The target was a DNA-binding transcriptional regulator from Paracoccaceae with an XRE-family helix-turn-helix domain.

Target sequence: MDKPFADQASRILWHRALLQYTQDEYARRAGLKRAAINNYESGDFQIGLAAARALRKTYGLSLDFIYEGEVEALPMNLRKALLDKPIDR

Starting minibinder sequence: SIDFKKVGNDAVQYLLDEYPSSDDEKMDEAMDEAVKLVRKLRKVEDKKEQRRIAREIVSIIEKAGVEGLLEFIEKKHGKKALEEVAAAN

Backbone model:
Amino acid sequence: MDKPFADQASRILWHRALLQYTQDEYARRAGLKRAAINNYESGDFQIGLAAARALRKTYGLSLDFIYEGEVEALPMNLRKALLDKPIDR
Amino acid sequence: SIDFKKVGNDAVQYLLDEYPSSDDEKMDEAMDEAVKLVRKLRKVEDKKEQRRIAREIVSIIEKAGVEGLLEFIEKKHGKKALEEVAAAN
Repeated sequence: MDKPFADQASRILWHRALLQYTQDEYARRAGLKRAAINNYESGDFQIGLAAARALRKTYGLSLDFIYEGEVEALPMNLRKALLDKPIDR
Repeated sequence: SIDFKKVGNDAVQYLLDEYPSSDDEKMDEAMDEAVKLVRKLRKVEDKKEQRRIAREIVSIIEKAGVEGLLEFIEKKHGKKALEEVAAAN
């Protein structure tokens, strides 16, 4: 498979799209490089724990959601958003 | 035999894991360039060309000031792989 981390990528991309942020703004608010976000969203590379923790701290994305897709680990506002705008992947 | 495609991929993955938040324009440029080379490497079947590209990826990342890459490659892929992708200086 060409994109071994496509599921993780789709969840990160989903959240950034929900906020209507560019990759640059999304990364900067979390203290991350734009290039890192771009590569995580490509599905080619796995998001590292430090970066995942930064997304959790900044945006409330739980680690279980980022890595394993556990919807019940999300805060209520994000769970409702996911019901309204499901991930297509 | 040595899996140069995986060595090149793991070198970029290491960079993403260890430096996701650096505010360093040279490192951002190195990451973008190295990722392009990983995507090129995936399409190459000739072993000599795979080795050349993997060596280029490692060189780009080291020149950006990334520490510990060669030790990581040796630990994960062995001394033979390290010798093949480490530049002579």

All structures and binding outcomes described here were computed predictions, and none was measured experimentally.

## Trial 1: Tyrosine at 16

L16→Y, in the binder's first helix, ranked lower than the starting design. Leucine had rested against target A36, N39, Y40 and F45, with a backbone hydrogen bond to Y40. The variant could not be placed reliably, perhaps because this site had little room for a ring.

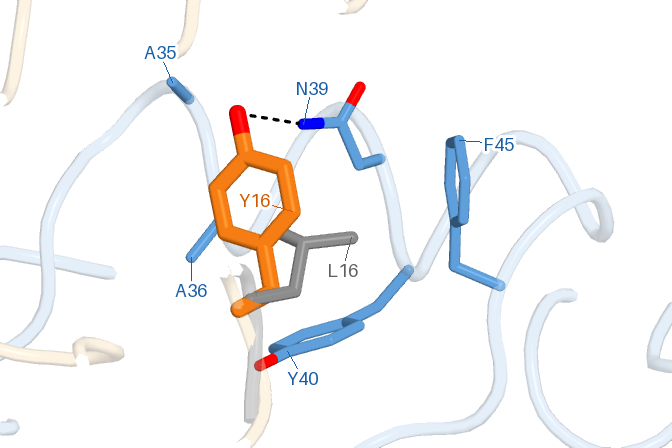
L16→Y, with the old side chain in gray, the new one in orange, and target A35, A36, N39, Y40 and F45 in blue. Here and below, any dashes link polar atoms that lie close in one sampled model; only those that persist from model to model count as bonds in the text.

## Trial 2: Isoleucine at 13

The first-helix change Q13→I was predicted to bind worse. Glutamine had lain against target F45 and hydrogen-bonded to the backbone of Q46. Isoleucine's side chain cannot form that bond, which may explain why the modelled complex became uncertain.

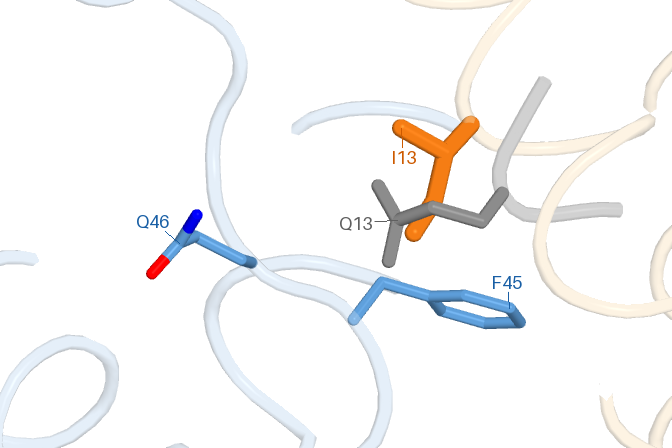
Q13→I beside target F45 and Q46.

## Trial 3: Tyrosine at 13

At the same position, Q13→Y ranked far worse. No dependable binding arrangement emerged. Although tyrosine can form hydrogen bonds, its rigid ring probably could not reproduce glutamine's fit against target F45 and Q46.

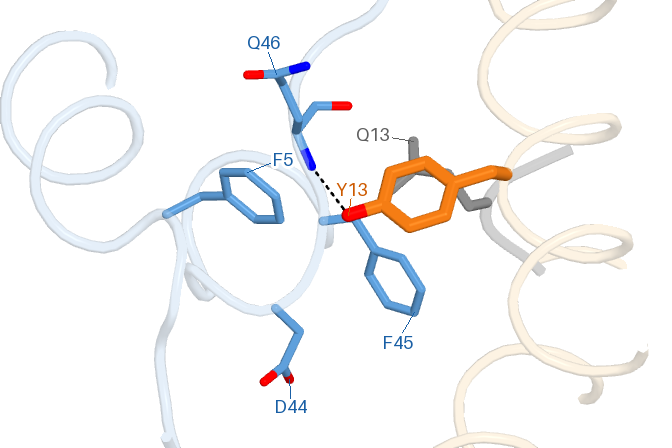
Q13→Y with target F5, D44, F45 and Q46.

## Trial 4: Serine at 13

Q13→S was inferior by the score, and its placement was uncertain. Serine is polar, but was probably too short to reach both target F45 and the Q46 backbone. The working design kept glutamine.

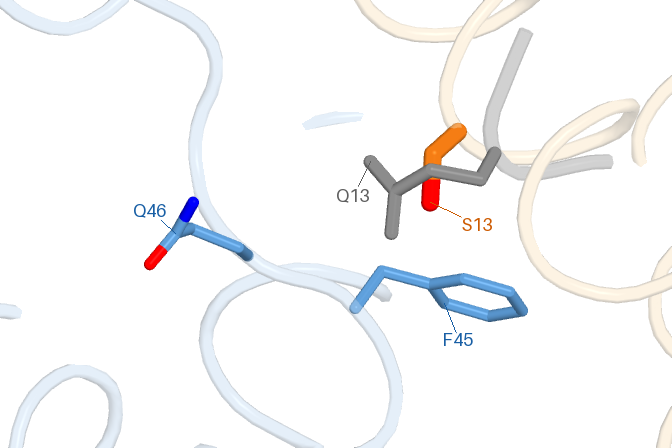
Q13→S near target F45 and Q46.

## Trial 5: Histidine at 9

N9→H, in the first helix, ranked higher and entered the working design. Asparagine had only grazed target D44 and F45, whereas histidine settled against F45. Contact between the two rings may have outweighed the loss of packing between binder L16 and target Y40.

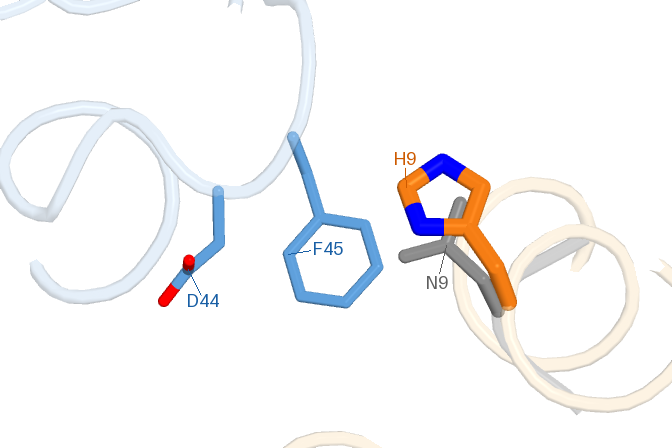
N9→H alongside target D44 and F45.

## Trial 6: Tryptophan at 23

In the loop between the first two helices, D23→W ranked about the same and was not retained. Aspartate had scarcely reached target K33. Tryptophan lay across K33, A35 and A36 and made a backbone hydrogen bond to K33, while binder L16 regained target Y40. Binder D28, however, lost its salt bridge to K33, possibly cancelling these gains.

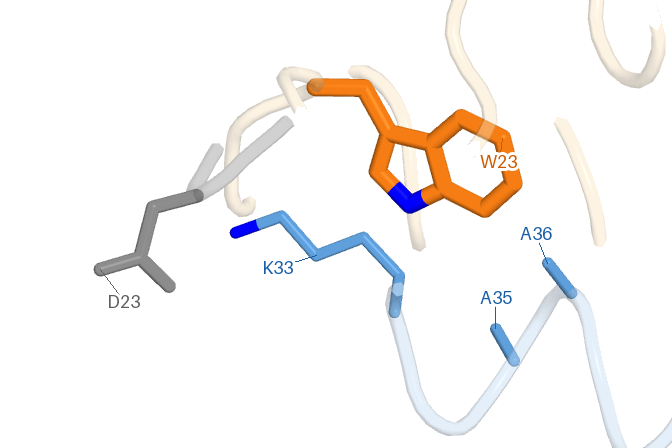
D23→W with target K33, A35 and A36, the old binder overlaid on the new pose.

## Trial 7: Tryptophan at 16

With L16→W, the binder was predicted to bind far worse. Leucine's fit against target A36, N39 and F45 gave way to an unreliable placement. Together with the tyrosine result, this suggested a site too confined for large aromatic residues.

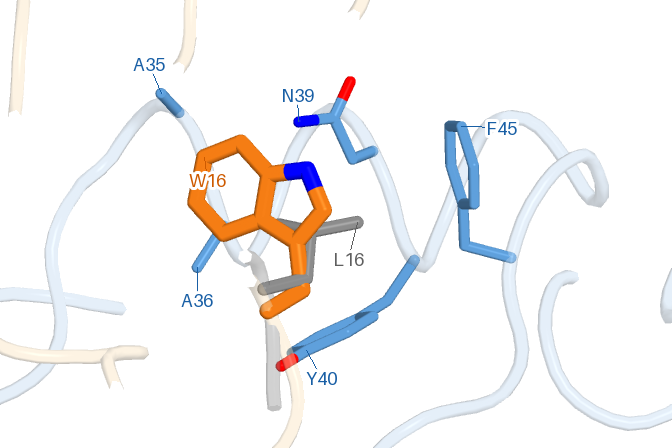
L16→W among target A35, A36, N39, Y40 and F45.

## Trial 8: Glycine at 28

D28→G, in the second helix, ranked lower. Aspartate had packed against target K33 and paired with its positive charge, whereas glycine hardly met it. Binder L16 and V38 gained contact with target Y40 and F45, respectively, but apparently did not compensate. Glycine may also have loosened the helix.

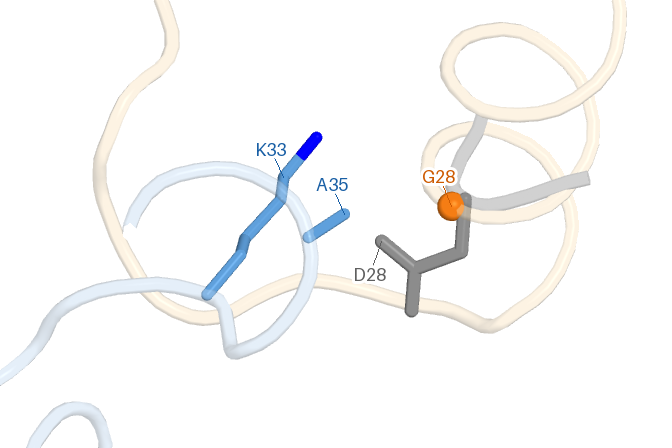
D28→G beside target K33 and A35.

## Trial 9: Lysine at 9

H9→K ranked worse than the working design. Lysine exchanged histidine's packing on target F45 for a hydrogen bond to the D44 backbone, and binder R42 stopped packing against D44. A charged side chain may have been less suited to the edge of this hydrophobic patch.

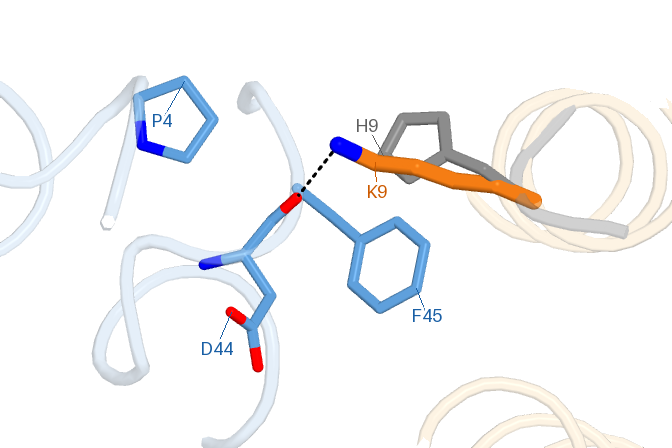
H9→K with target P4, D44 and F45.

## Trial 10: Glutamine at 20

The loop change P20→Q left the ranking essentially unchanged and was set aside. Glutamine preserved the main-chain hydrogen bond with target K33 and added packing on L32 and A51. Binder L16 and V38 also gained contact with target Y40 and F45, and binder R42 bonded to the target's D44 backbone. Why these additions brought no advantage was unclear.

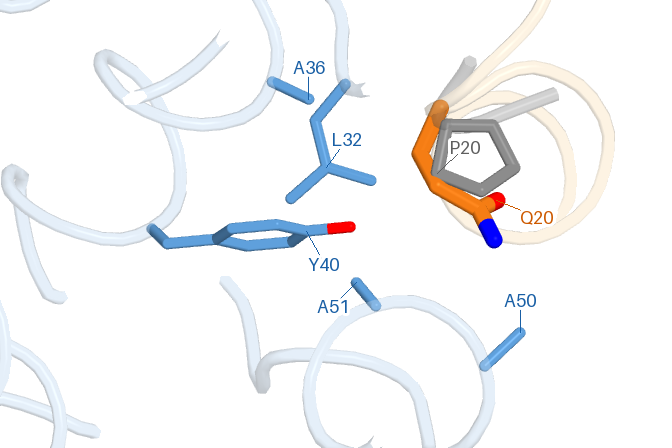
P20→Q near target L32, A36, Y40, A50 and A51.

## Trial 11: Phenylalanine at 39

R39→F, in the second helix, was far inferior by the score. Arginine had formed a salt bridge with target D44, despite lying near the positively charged K3. The variant had no trustworthy placement, plausibly because a neutral ring could not replace that charge pairing.

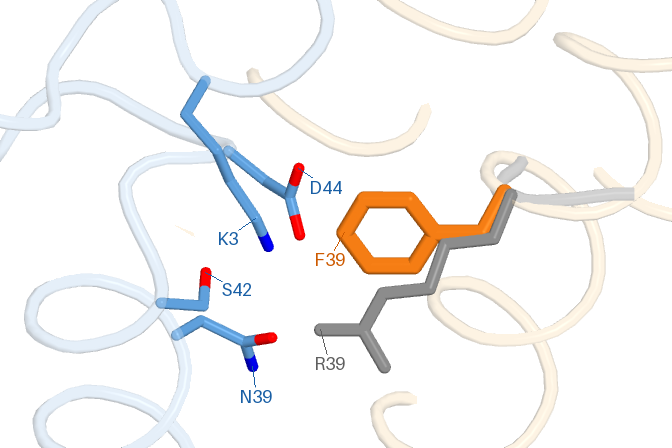
R39→F overlaid on the earlier design's pose, with target K3, N39, S42 and D44.

## Trial 12: Isoleucine at 32

Also in the second helix, D32→I ranked far lower, and the complex became uncertain. Aspartate had merely brushed target A35 in the working design, which explained little. It had formed a salt bridge with target R34 in the starting design, however, so its charge may still have mattered.

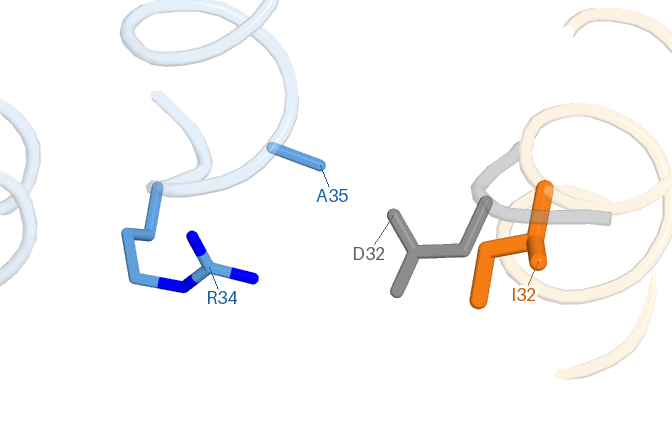
D32→I beside target R34 and A35.

## Trial 13: Glycine at 35

The second-helix change V35→G was predicted to bind far better and was carried forward. Valine had rested on target F45, while glycine only skimmed target N39. Elsewhere, binder H9 and D28 gained hydrogen bonds to the backbones of target D44 and R34, respectively, and binder L16 recovered target Y40, although D28 lost its salt bridge to K33. Removing the branched side chain may have let the helices seat more favorably.

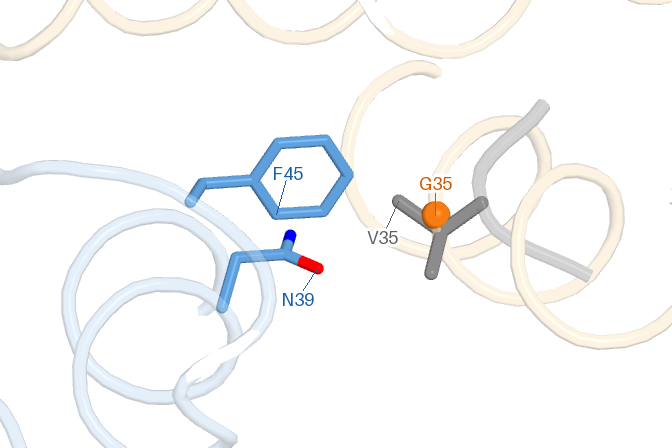
V35→G with target N39 and F45.

## Trial 14: Asparagine at 32

D32→N ranked far worse. Aspartate formed a salt bridge with target R34 in this working design, but asparagine made only glancing contact with R34, A35 and N38. Binder D28 also lost its salt bridge and hydrogen bond to R34. Since asparagine nearly matches aspartate in shape, the result pointed to a need for negative charge, consistent with the isoleucine trial.

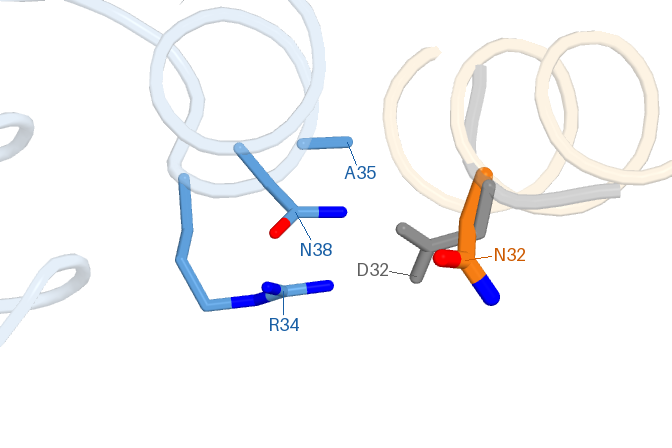
D32→N near target R34, A35 and N38.

## Trial 15: Alanine at 20

P20→A was superior by the score and joined the working design. The main-chain hydrogen bond with target K33 persisted, while binder L16 lost its backbone bond to target Y40, so the contacts did not explain the gain. Alanine may have relaxed the loop without adding glutamine's bulk.

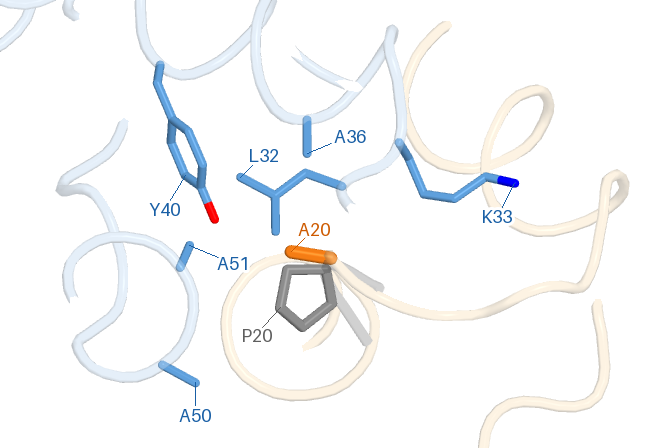
P20→A among target L32, K33, A36, Y40, A50 and A51.

## Trial 16: Methionine at 9

H9→M ranked about level with the working design, and histidine stayed. Methionine only grazed target D44 and F45, giving up histidine's hydrogen bond and packing. The contacts did not account for this tolerance, which suggested that a ring was not essential here in this design.

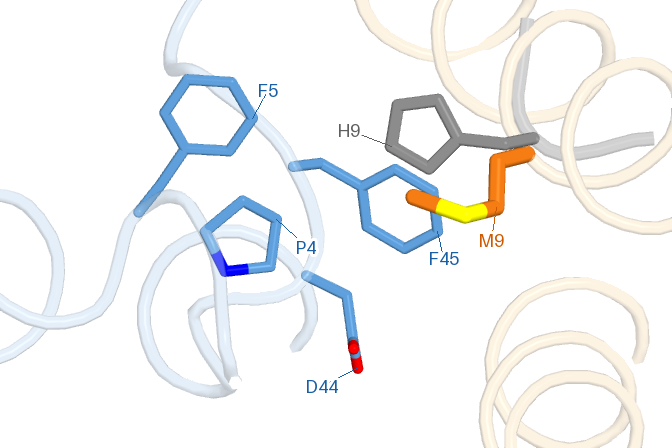
H9→M with target P4, F5, D44 and F45.

## Trial 17: Alanine at 31

M31→A, in the second helix, was predicted to bind far worse. Methionine had stretched across target K33, A35 and A36. Alanine retained only the backbone hydrogen bond to target N39, and binder D28 lost its bond to the R34 backbone. The long nonpolar side chain probably filled space that a methyl group could not.

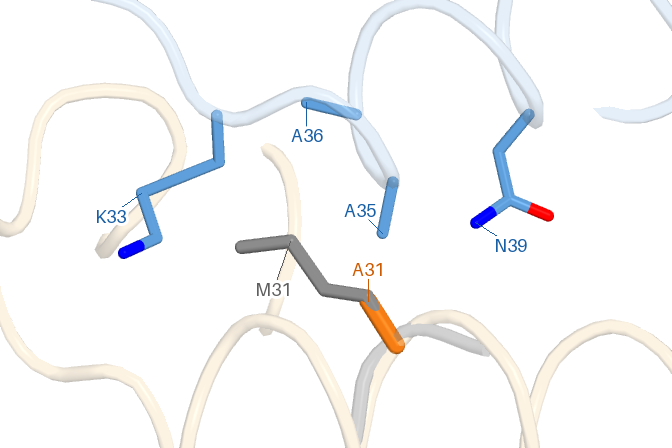
M31→A beside target K33, A35, A36 and N39.

## Trial 18: Leucine at 38

Further along that helix, V38→L was comparable by the score and was not kept. Both residues lay against target F45, suggesting that either aliphatic shape sufficed. A new salt bridge between binder E25 and target K33 brought no evident benefit.

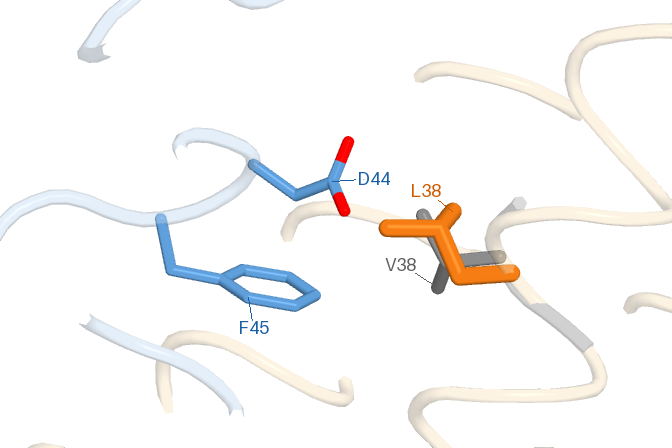
V38→L near target D44 and F45.

## Trial 19: Glutamine at 24

The loop change D24→Q ranked about the same and was not adopted. Slight contact with target K33 became a backbone hydrogen bond, which perhaps added little because the binder already engaged that residue.

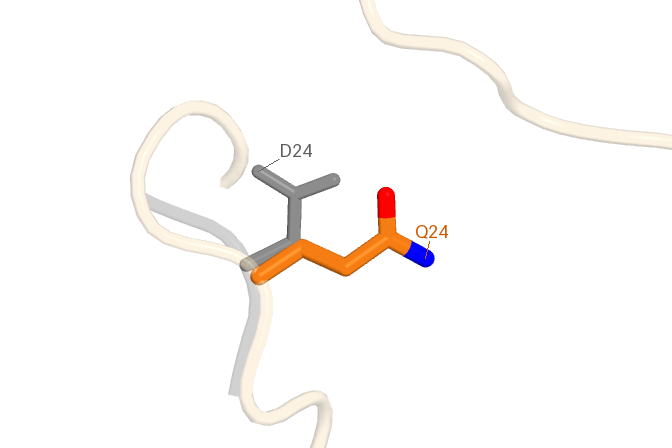
D24→Q, with no target residue close enough to be drawn.

## What the predictions favored

The best design combined N9→H, P20→A and V35→G, and ranked far higher than the starting design.

Final sequence: SIDFKKVGHDAVQYLLDEYASSDDEKMDEAMDEAGKLVRKLRKVEDKKEQRRIAREIVSIIEKAGVEGLLEFIEKKHGKKALEEVAAAN

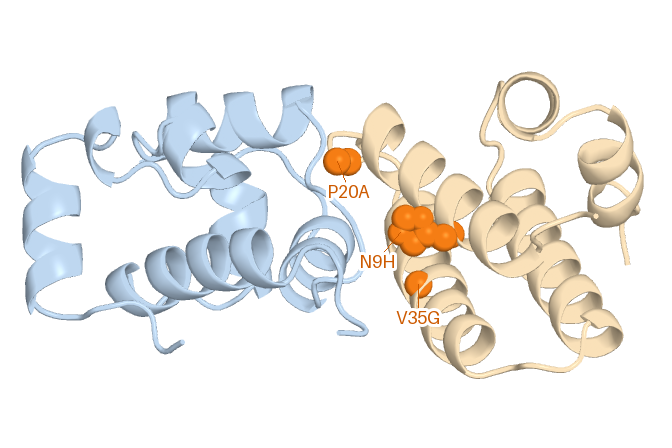
The final complex, with the target in pale blue, the binder in pale orange, and side chains that differ from the start as orange spheres.

The predictions favored a binder that surrounded target F45, here with H9, V12, Q13, L16 and V38, and covered target K33, A35 and A36 with a long nonpolar residue, M31. Leucine was preferred at binder position 16, and glutamine, which also reached the target's Q46 backbone, at 13. Complementary charges flanked this packing: acidic binder D28 and D32 faced target K33 and R34, while binder R39 and R42 paired with target D44. Small residues were favored at two sites, glycine at 35 and alanine at 20, where the binder's main chain bonded to that of target K33.

The predictions disfavored large aromatics at binder positions 13 and 16, isoleucine or serine at 13, lysine at 9, truncation at 31, and the uncharged replacements tried at 28, 32 and 39. Extra loop contacts alone offered little advantage. Overall, they favored well-fitted side chains around target F45 and A36, with opposite charges facing R34 and D44.